Target, a bacterial ATPase: MTDTPPIGQRQRRDRLIREHEHDPYKVRSKLPEPSVCPQCGVAYQDGRWQWPGQPPENPHEELCPACRRTNDHYPAGIVRLEGGFLRAHEKEILSLARHEEGLENGEHPLHRIMAVEHEDGALVIKTTDIHLPRRIGEAVDRAYNGTLDFHYEEETYLLRVAWSREA

Starting binder, a nanobody: QVQLQESGGGLVQPGGSLRLSCAASGGTISIDAMSWVRQAPGEGREWVSSIGYNGRAIFYADSVKGRFTIARDNVKNTLYLLMDSLKSDDTAVYYCAKGFYFNRPESFDHWGQGTQVTVSS

Modelled complex:
Amino acid sequence: MTDTPPIGQRQRRDRLIREHEHDPYKVRSKLPEPSVCPQCGVAYQDGRWQWPGQPPENPHEELCPACRRTNDHYPAGIVRLEGGFLRAHEKEILSLARHEEGLENGEHPLHRIMAVEHEDGALVIKTTDIHLPRRIGEAVDRAYNGTLDFHYEEETYLLRVAWSREA
Amino acid sequence: QVQLQESGGGLVQPGGSLRLSCAASGGTISIDAMSWVRQAPGEGREWVSSIGYNGRAIFYADSVKGRFTIARDNVKNTLYLLMDSLKSDDTAVYYCAKGFYFNRPESFDHWGQGTQVTVSS
């Protein structure tokens, strides 16, 4: 018997406790400040990851959660785009996804596309978070009017987005 | 493993300009911060500039600020350094490297082979 509720509907008290346990990349202790991710350059300061405006002085080195997910090949978001329209317009659709990433990453530095792959004629975009994949799916559907569906897997902290359009 | 290859160095007069390139092959650098580091004869390595993976977070050493510009093109998998108003003190071998290690040039562990820049009249 599961006690995990669907995301975005109603909340039960016990599901709030389990949400913290489901993100294996959430930092569980305070990091020294400033810390800088030596892989991507994002800094931890003022209790949050942010793009630094100035070089941090004497920073500690700490891989950020987004780079850790990327290195482990462990996405938090999967956007699957398929259909004849996708195959005919893949460059435009991927360009739109990259544009949305740029907008999201400015305010949320850990929200990134980590891989773009092809599977059986589908385009699969993997992300380091659960918010960017929703943003991508909504932007593609708004622009091109297909069929859009979301499924959140709370136990693995993973959002699956499916979009399709045949013609 | 990613291989880095610098180019664009050469002999230039003081006040001149050069554009260095660092081409990456065997993998992408689009998820990495990138840096330029230089080494003059008989001296240690000196950090020059760094750029975050998406072009955010750009920094320069005080000695080059206002004269050098770092840029990247993730589609071409390439890092650039545009050097203007060159001085004799800029004479060095220039390396591109993966990572952000401010004032810690010894921490970089993925290097190109370097390109010589000589500023001489």

The site consists mainly of the target's V36–G41 and W51–E61 stretches, both largely loop, along with R112 and a helix carrying E101 and N105. All three of the nanobody's binding loops, CDR1, CDR2 and CDR3, reach it. Numbering runs sequentially along each chain and follows no antibody scheme.

All structures and binding effects here are computed, not measured. Each step makes one swap in the binder and compares it with the baseline, the best design so far.

What does F100→V do in CDR3?

Result: Predicted affinity increases, and V100 enters the baseline. Phenylalanine lies against target V36 and G41, whereas valine rests on target P38 and keeps the backbone hydrogen bond to it. Binder N54 also loses touch with target W51. A compact side chain may fit better beside this loop.

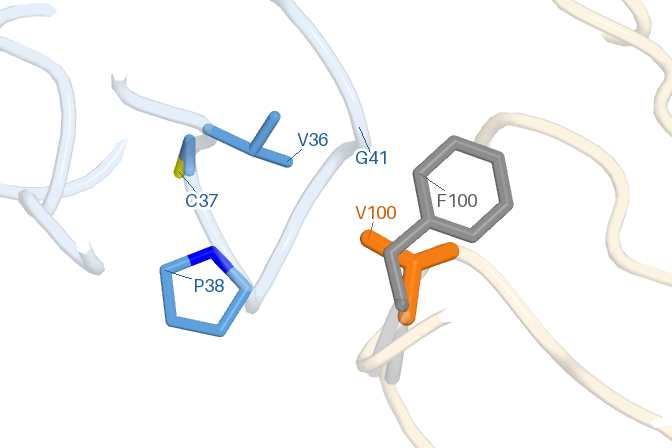
F100→V, with the old side chain in gray, the new one in orange and target V36, C37, P38 and G41 in blue. These views use one predicted model apiece and draw its polar contacts as dashes; the text counts only contacts that most of the models share.

How does A33→Y fare in CDR1?

Result: The swap is predicted to be harmful, so alanine stays. Tyrosine keeps the backbone hydrogen bond to target Q39 and the contact with C40, and extends to G41. Binder F59 picks up target G53, but binder Y101 leaves target P38, suggesting that the ring disturbs the surrounding fit.

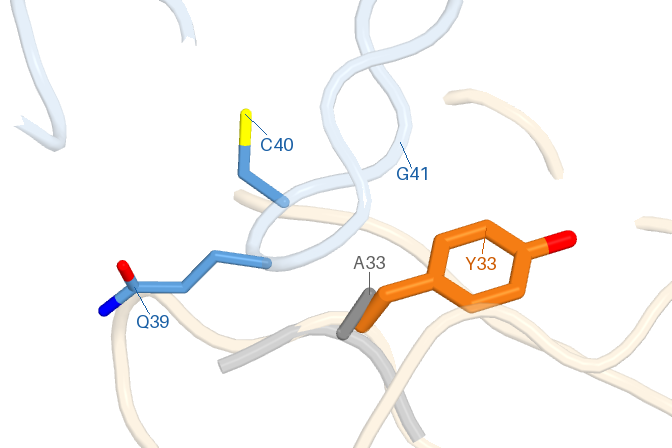
A33→Y beside target Q39, C40 and G41.

What follows from S107→R in CDR3?

Result: It brings a predicted gain and is carried forward. Serine has no lasting contact with the target, while arginine forms a salt bridge with target E61. The charge pairing probably outweighs the loss of packing between binder V100 and target P38.

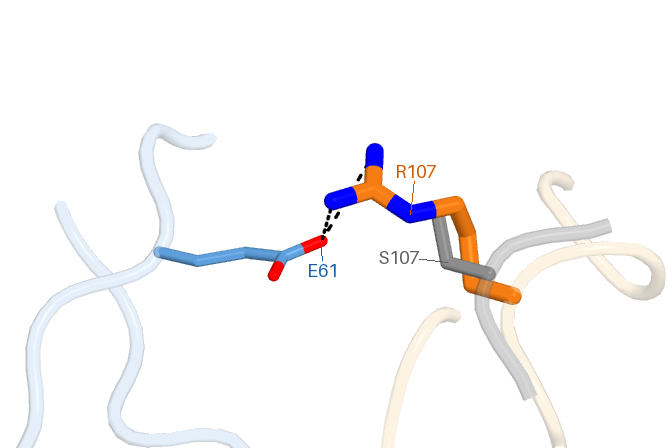
S107→R with target E61.

And R107→P at the same position?

Result: Predicted affinity decreases, and arginine remains. Proline gives up the salt bridge to target E61 and offers no steady contact in return, which supports the idea that the charge pair matters.

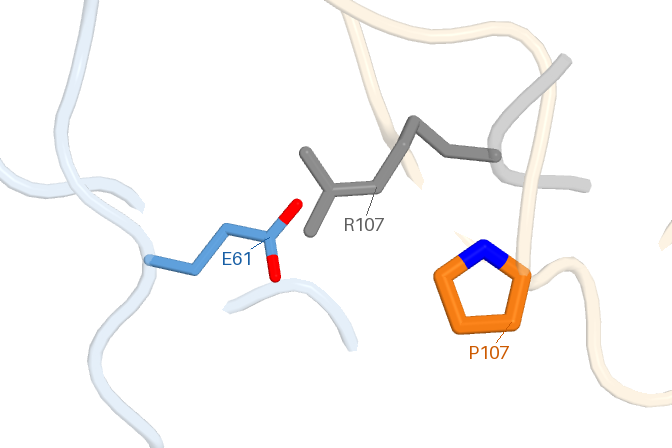
R107→P with target E61.

What is the effect of R56→T in CDR2?

Result: It is predicted to be harmless but no real help, so the baseline stands. Arginine touches target W51 and G106 and hydrogen-bonds to the G102 backbone; threonine keeps only W51. Binder V100 again packs against target P38, while binder A57 leaves target P52. Arginine's extra contacts appear dispensable.

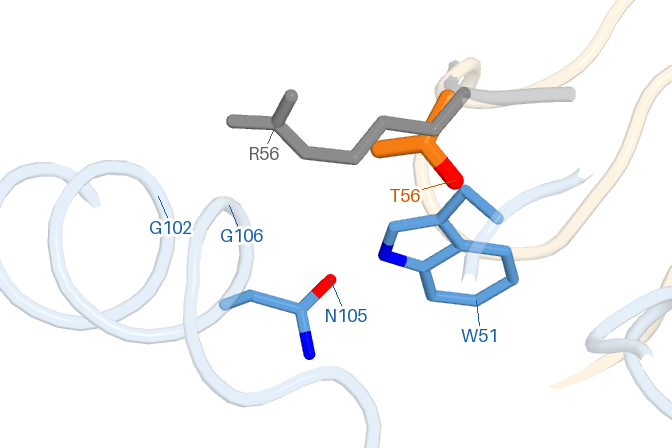
R56→T near target W51, G102, N105 and G106.

What happens with Y101→N in CDR3?

Result: The predicted loss is large, and tyrosine stays. Its ring lies against target P38 and E61, whereas asparagine only hydrogen-bonds to E61. Binder F102 also loses target V36, and the salt bridge from binder R107 breaks. The ring may therefore help position the rest of CDR3.

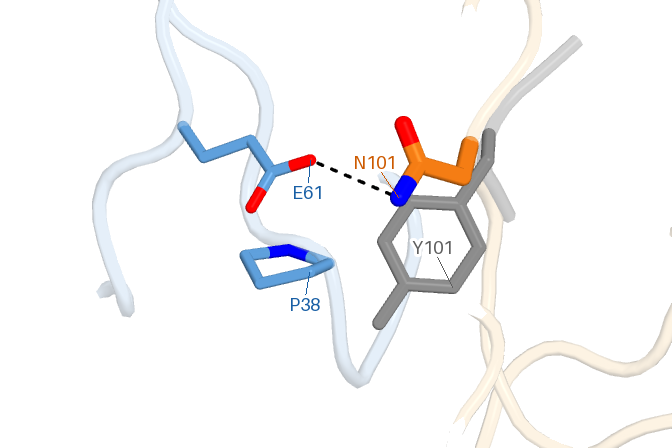
Y101→N beside target P38 and E61.

How does CDR3 take G99→L?

Result: Predicted affinity decreases, so glycine is retained. Glycine just grazes target P38, and leucine finds no steady partner. Binder N54 loses its hydrogen bond to target N105, and binder F102 its contact with target P59. The loop may need glycine's small size or flexibility.

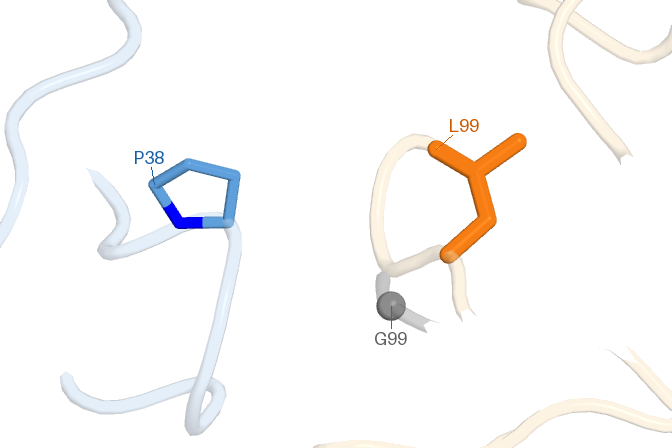
G99→L near target P38.

What does Y53→W do in CDR2?

Result: It is predicted to be harmful and is dropped. Tyrosine sits against target C40, W51 and R112, with hydrogen bonds to N105 and the C40 backbone. Tryptophan touches target C40, E101, N105 and R112 but lacks those bonds and the W51 contact. Its larger ring may hold the backbones apart.

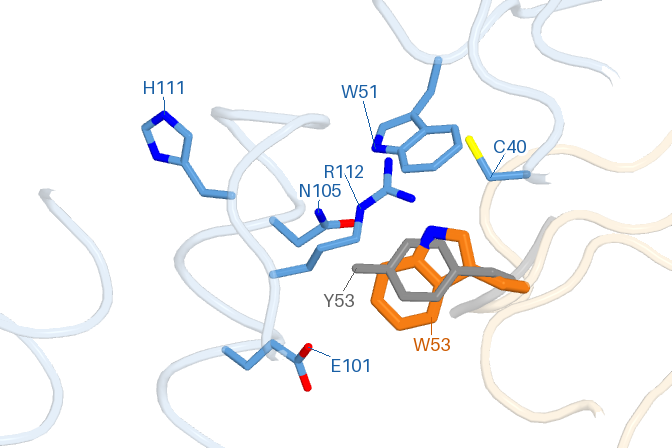
Y53→W among target C40, W51, E101, N105 and R112.

What comes of R56→Q in CDR2?

Result: The swap is predicted to be helpful and joins the baseline. Glutamine keeps target W51 and gives up G102 and G106, while binder V100 regains its packing against target P38. Threonine makes much the same trade without a gain, so the contacts do not explain this one.

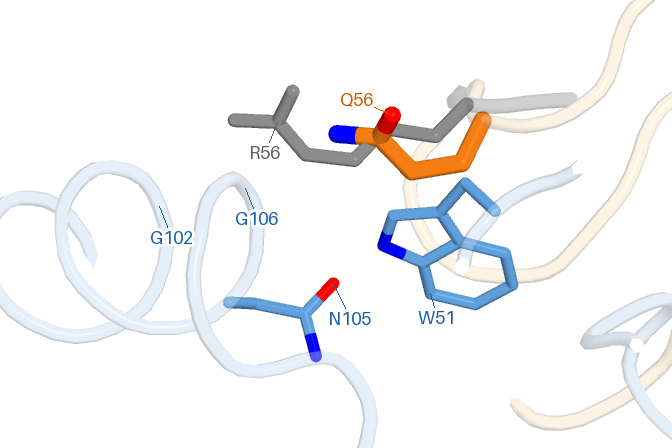
R56→Q near target W51, G102, N105 and G106.

How about F59→Y, further along CDR2?

Result: Predicted affinity is about the same, and phenylalanine stays. Either ring lies along target P52, Q54 and P55. Tyrosine exchanges target G53 for P56 and hydrogen-bonds to the G41 backbone. Binder A57 gains target W51, while binder V100 stops packing against P38. The new bond may only repay the cost of taking the hydroxyl out of water.

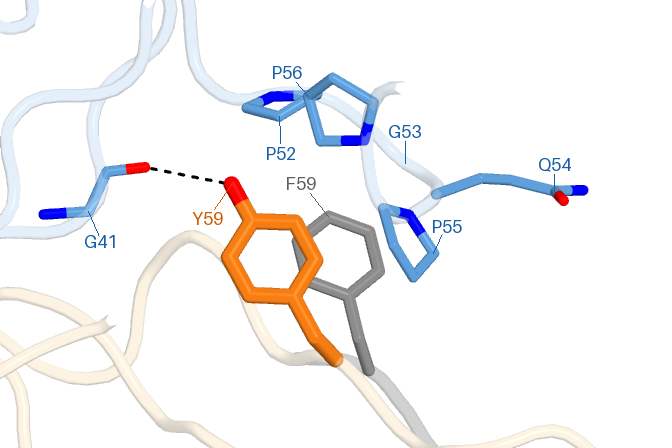
F59→Y with target G41 and P52 through P56.

What does V100→Q change in CDR3?

Result: There is a predicted loss, so valine remains. Glutamine keeps the backbone bond to target P38 but shifts its packing from P38 to G41, which phenylalanine also touches. Binder Q56 gains a hydrogen bond to target W51, and binder Y53 loses contact with target N105. A short, nonpolar side chain seems the better match.

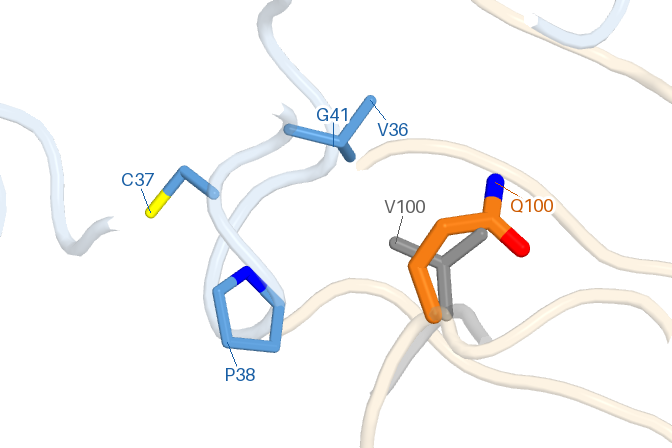
V100→Q beside target V36, C37, P38 and G41.

Where does Q56→A leave the design?

Result: It is predicted to be harmless, with no clear gain, and the baseline keeps glutamine. Alanine still touches target W51, although its CDR2 neighbor A57 loses target P52. A long side chain appears unnecessary here.

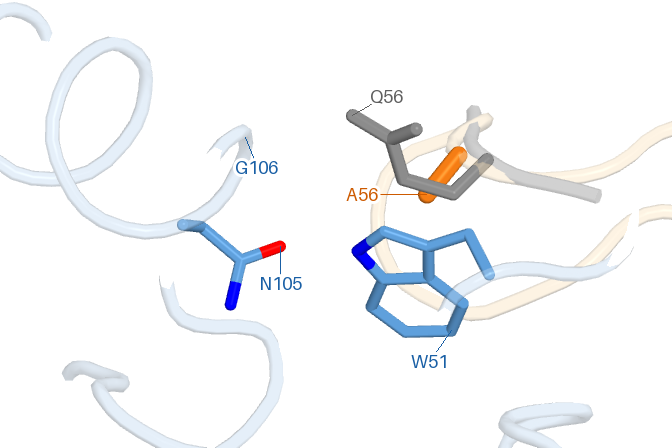
Q56→A near target W51, N105 and G106.

How does A33→Y fare on the present baseline?

Result: Predicted affinity decreases sharply, and alanine stays. Tyrosine again adds target G41 to Q39 and C40, and binder I31 gains Q39. However, binder Y53 stops packing against target C40, while target P38 loses its backbone bond to binder V100 and its contact with Y101. Bulk in this part of CDR1 seems to unseat the other loops.

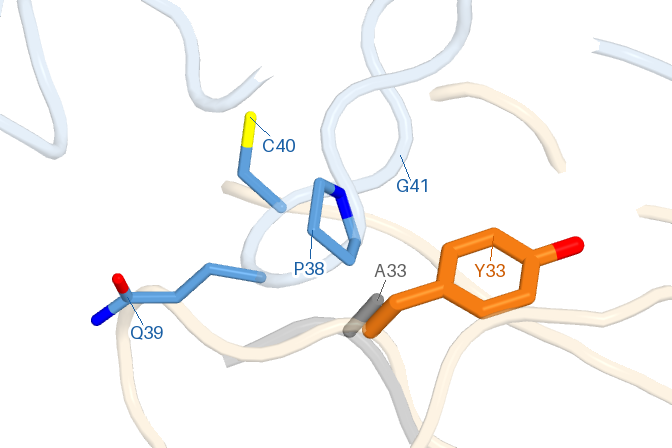
A33→Y beside target P38, Q39, C40 and G41.

What about Y101→I in CDR3?

Result: This swap is predicted to be harmful and is set aside. Isoleucine loses tyrosine's contacts with target P38 and E61 and makes no steady ones of its own. Together with asparagine, it suggests that neither a smaller nonpolar group nor a short polar one replaces the ring's reach and flat face.

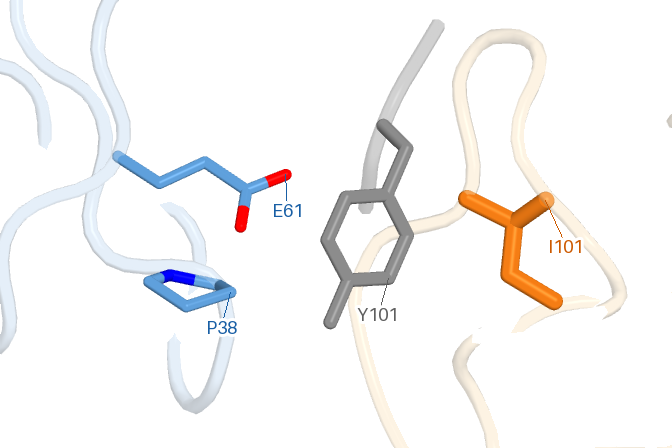
Y101→I beside target P38 and E61.

What follows from Y53→V in CDR2?

Result: Predicted affinity increases, and V53 enters the baseline. Valine keeps the backbone bond to target C40 and the packing against C40, W51 and R112, giving up tyrosine's contact with N105 and hydrogen bond to E101. Binder N54 now bonds to target E101, and binder I31 reaches target T70 and M114. The smaller residue may let its neighbors settle closer.

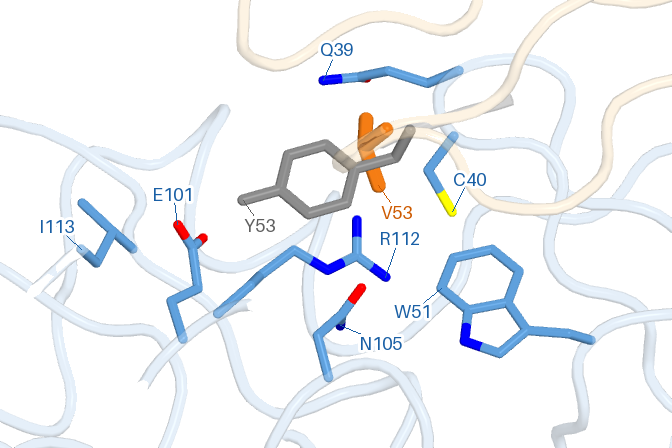
Y53→V among target C40, W51, E101, N105 and R112.

How does CDR1 take I31→L?

Result: Predicted affinity is essentially unchanged, so isoleucine stays. Leucine keeps target M114 but not T70, and binder N54 no longer packs against target E101. The exact branching of this nonpolar side chain seems to matter little.

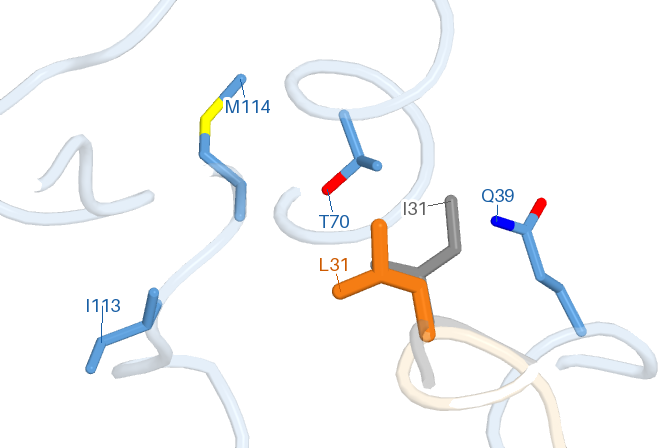
I31→L near target Q39, T70, I113 and M114.

What does N54→Q do in CDR2?

Result: It brings a predicted loss, and asparagine is retained. Asparagine nestles against target E101 and N105 and hydrogen-bonds to both; glutamine keeps only the bond to E101. Binder I31 also loses target M114, and binder F59 loses target G53. The added length probably misplaces the amide against the helix.

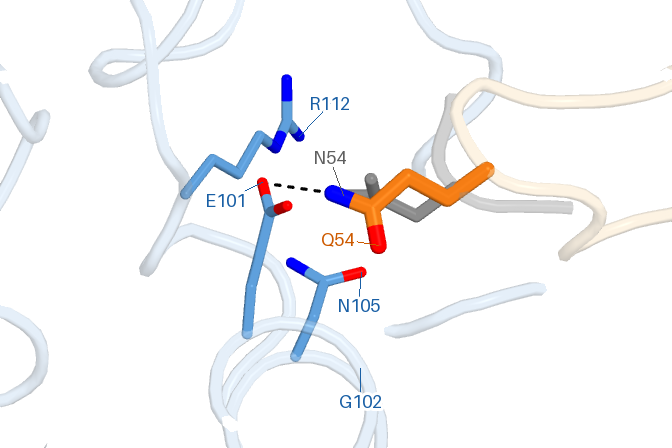
N54→Q with target E101, G102, N105 and R112.

The best design overall carries Y53→V/R56→Q/F100→V/S107→R. It shows a large predicted gain over the start, and its interface is modelled with confidence.

Final binder: QVQLQESGGGLVQPGGSLRLSCAASGGTISIDAMSWVRQAPGEGREWVSSIGVNGQAIFYADSVKGRFTIARDNVKNTLYLLMDSLKSDDTAVYYCAKGVYFNRPERFDHWGQGTQVTVSS

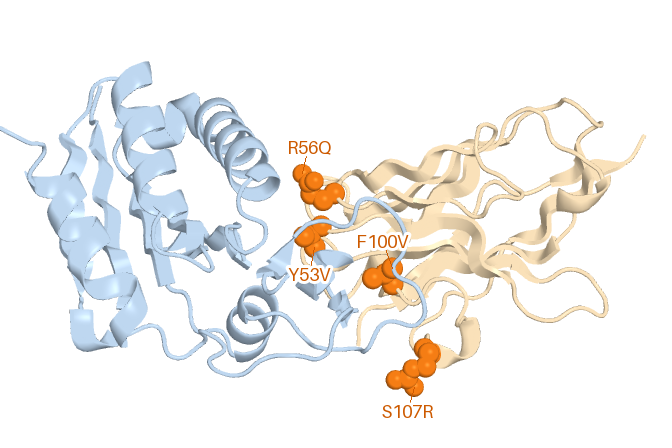
The whole final complex, with the target in pale blue, the binder in pale orange and side chains that differ from the start as orange spheres.

What does this target want from a binder?

The predictions favor compact side chains at binder positions 33, 53 and 100, where the backbone hydrogen-bonds to target Q39, C40 and P38 respectively. Of the residues tried, alanine does best at 33 and valine at the other two. In CDR3 they favor tyrosine at 101, against target P38 and E61, and arginine at 107 to pair with E61. In CDR2 they favor the short amide of N54, facing target E101 and N105. Binder F59 and F102 cover the target's proline-rich loop, though no step tests the removal of either ring.

There is some latitude at binder 31 (isoleucine or leucine), 59 (phenylalanine or tyrosine) and 56 (glutamine or alanine). The predictions argue against bulky replacements at 33, 53 or 99, longer side chains at 54 or 100, and giving up the ring at 101 or the salt bridge at 107.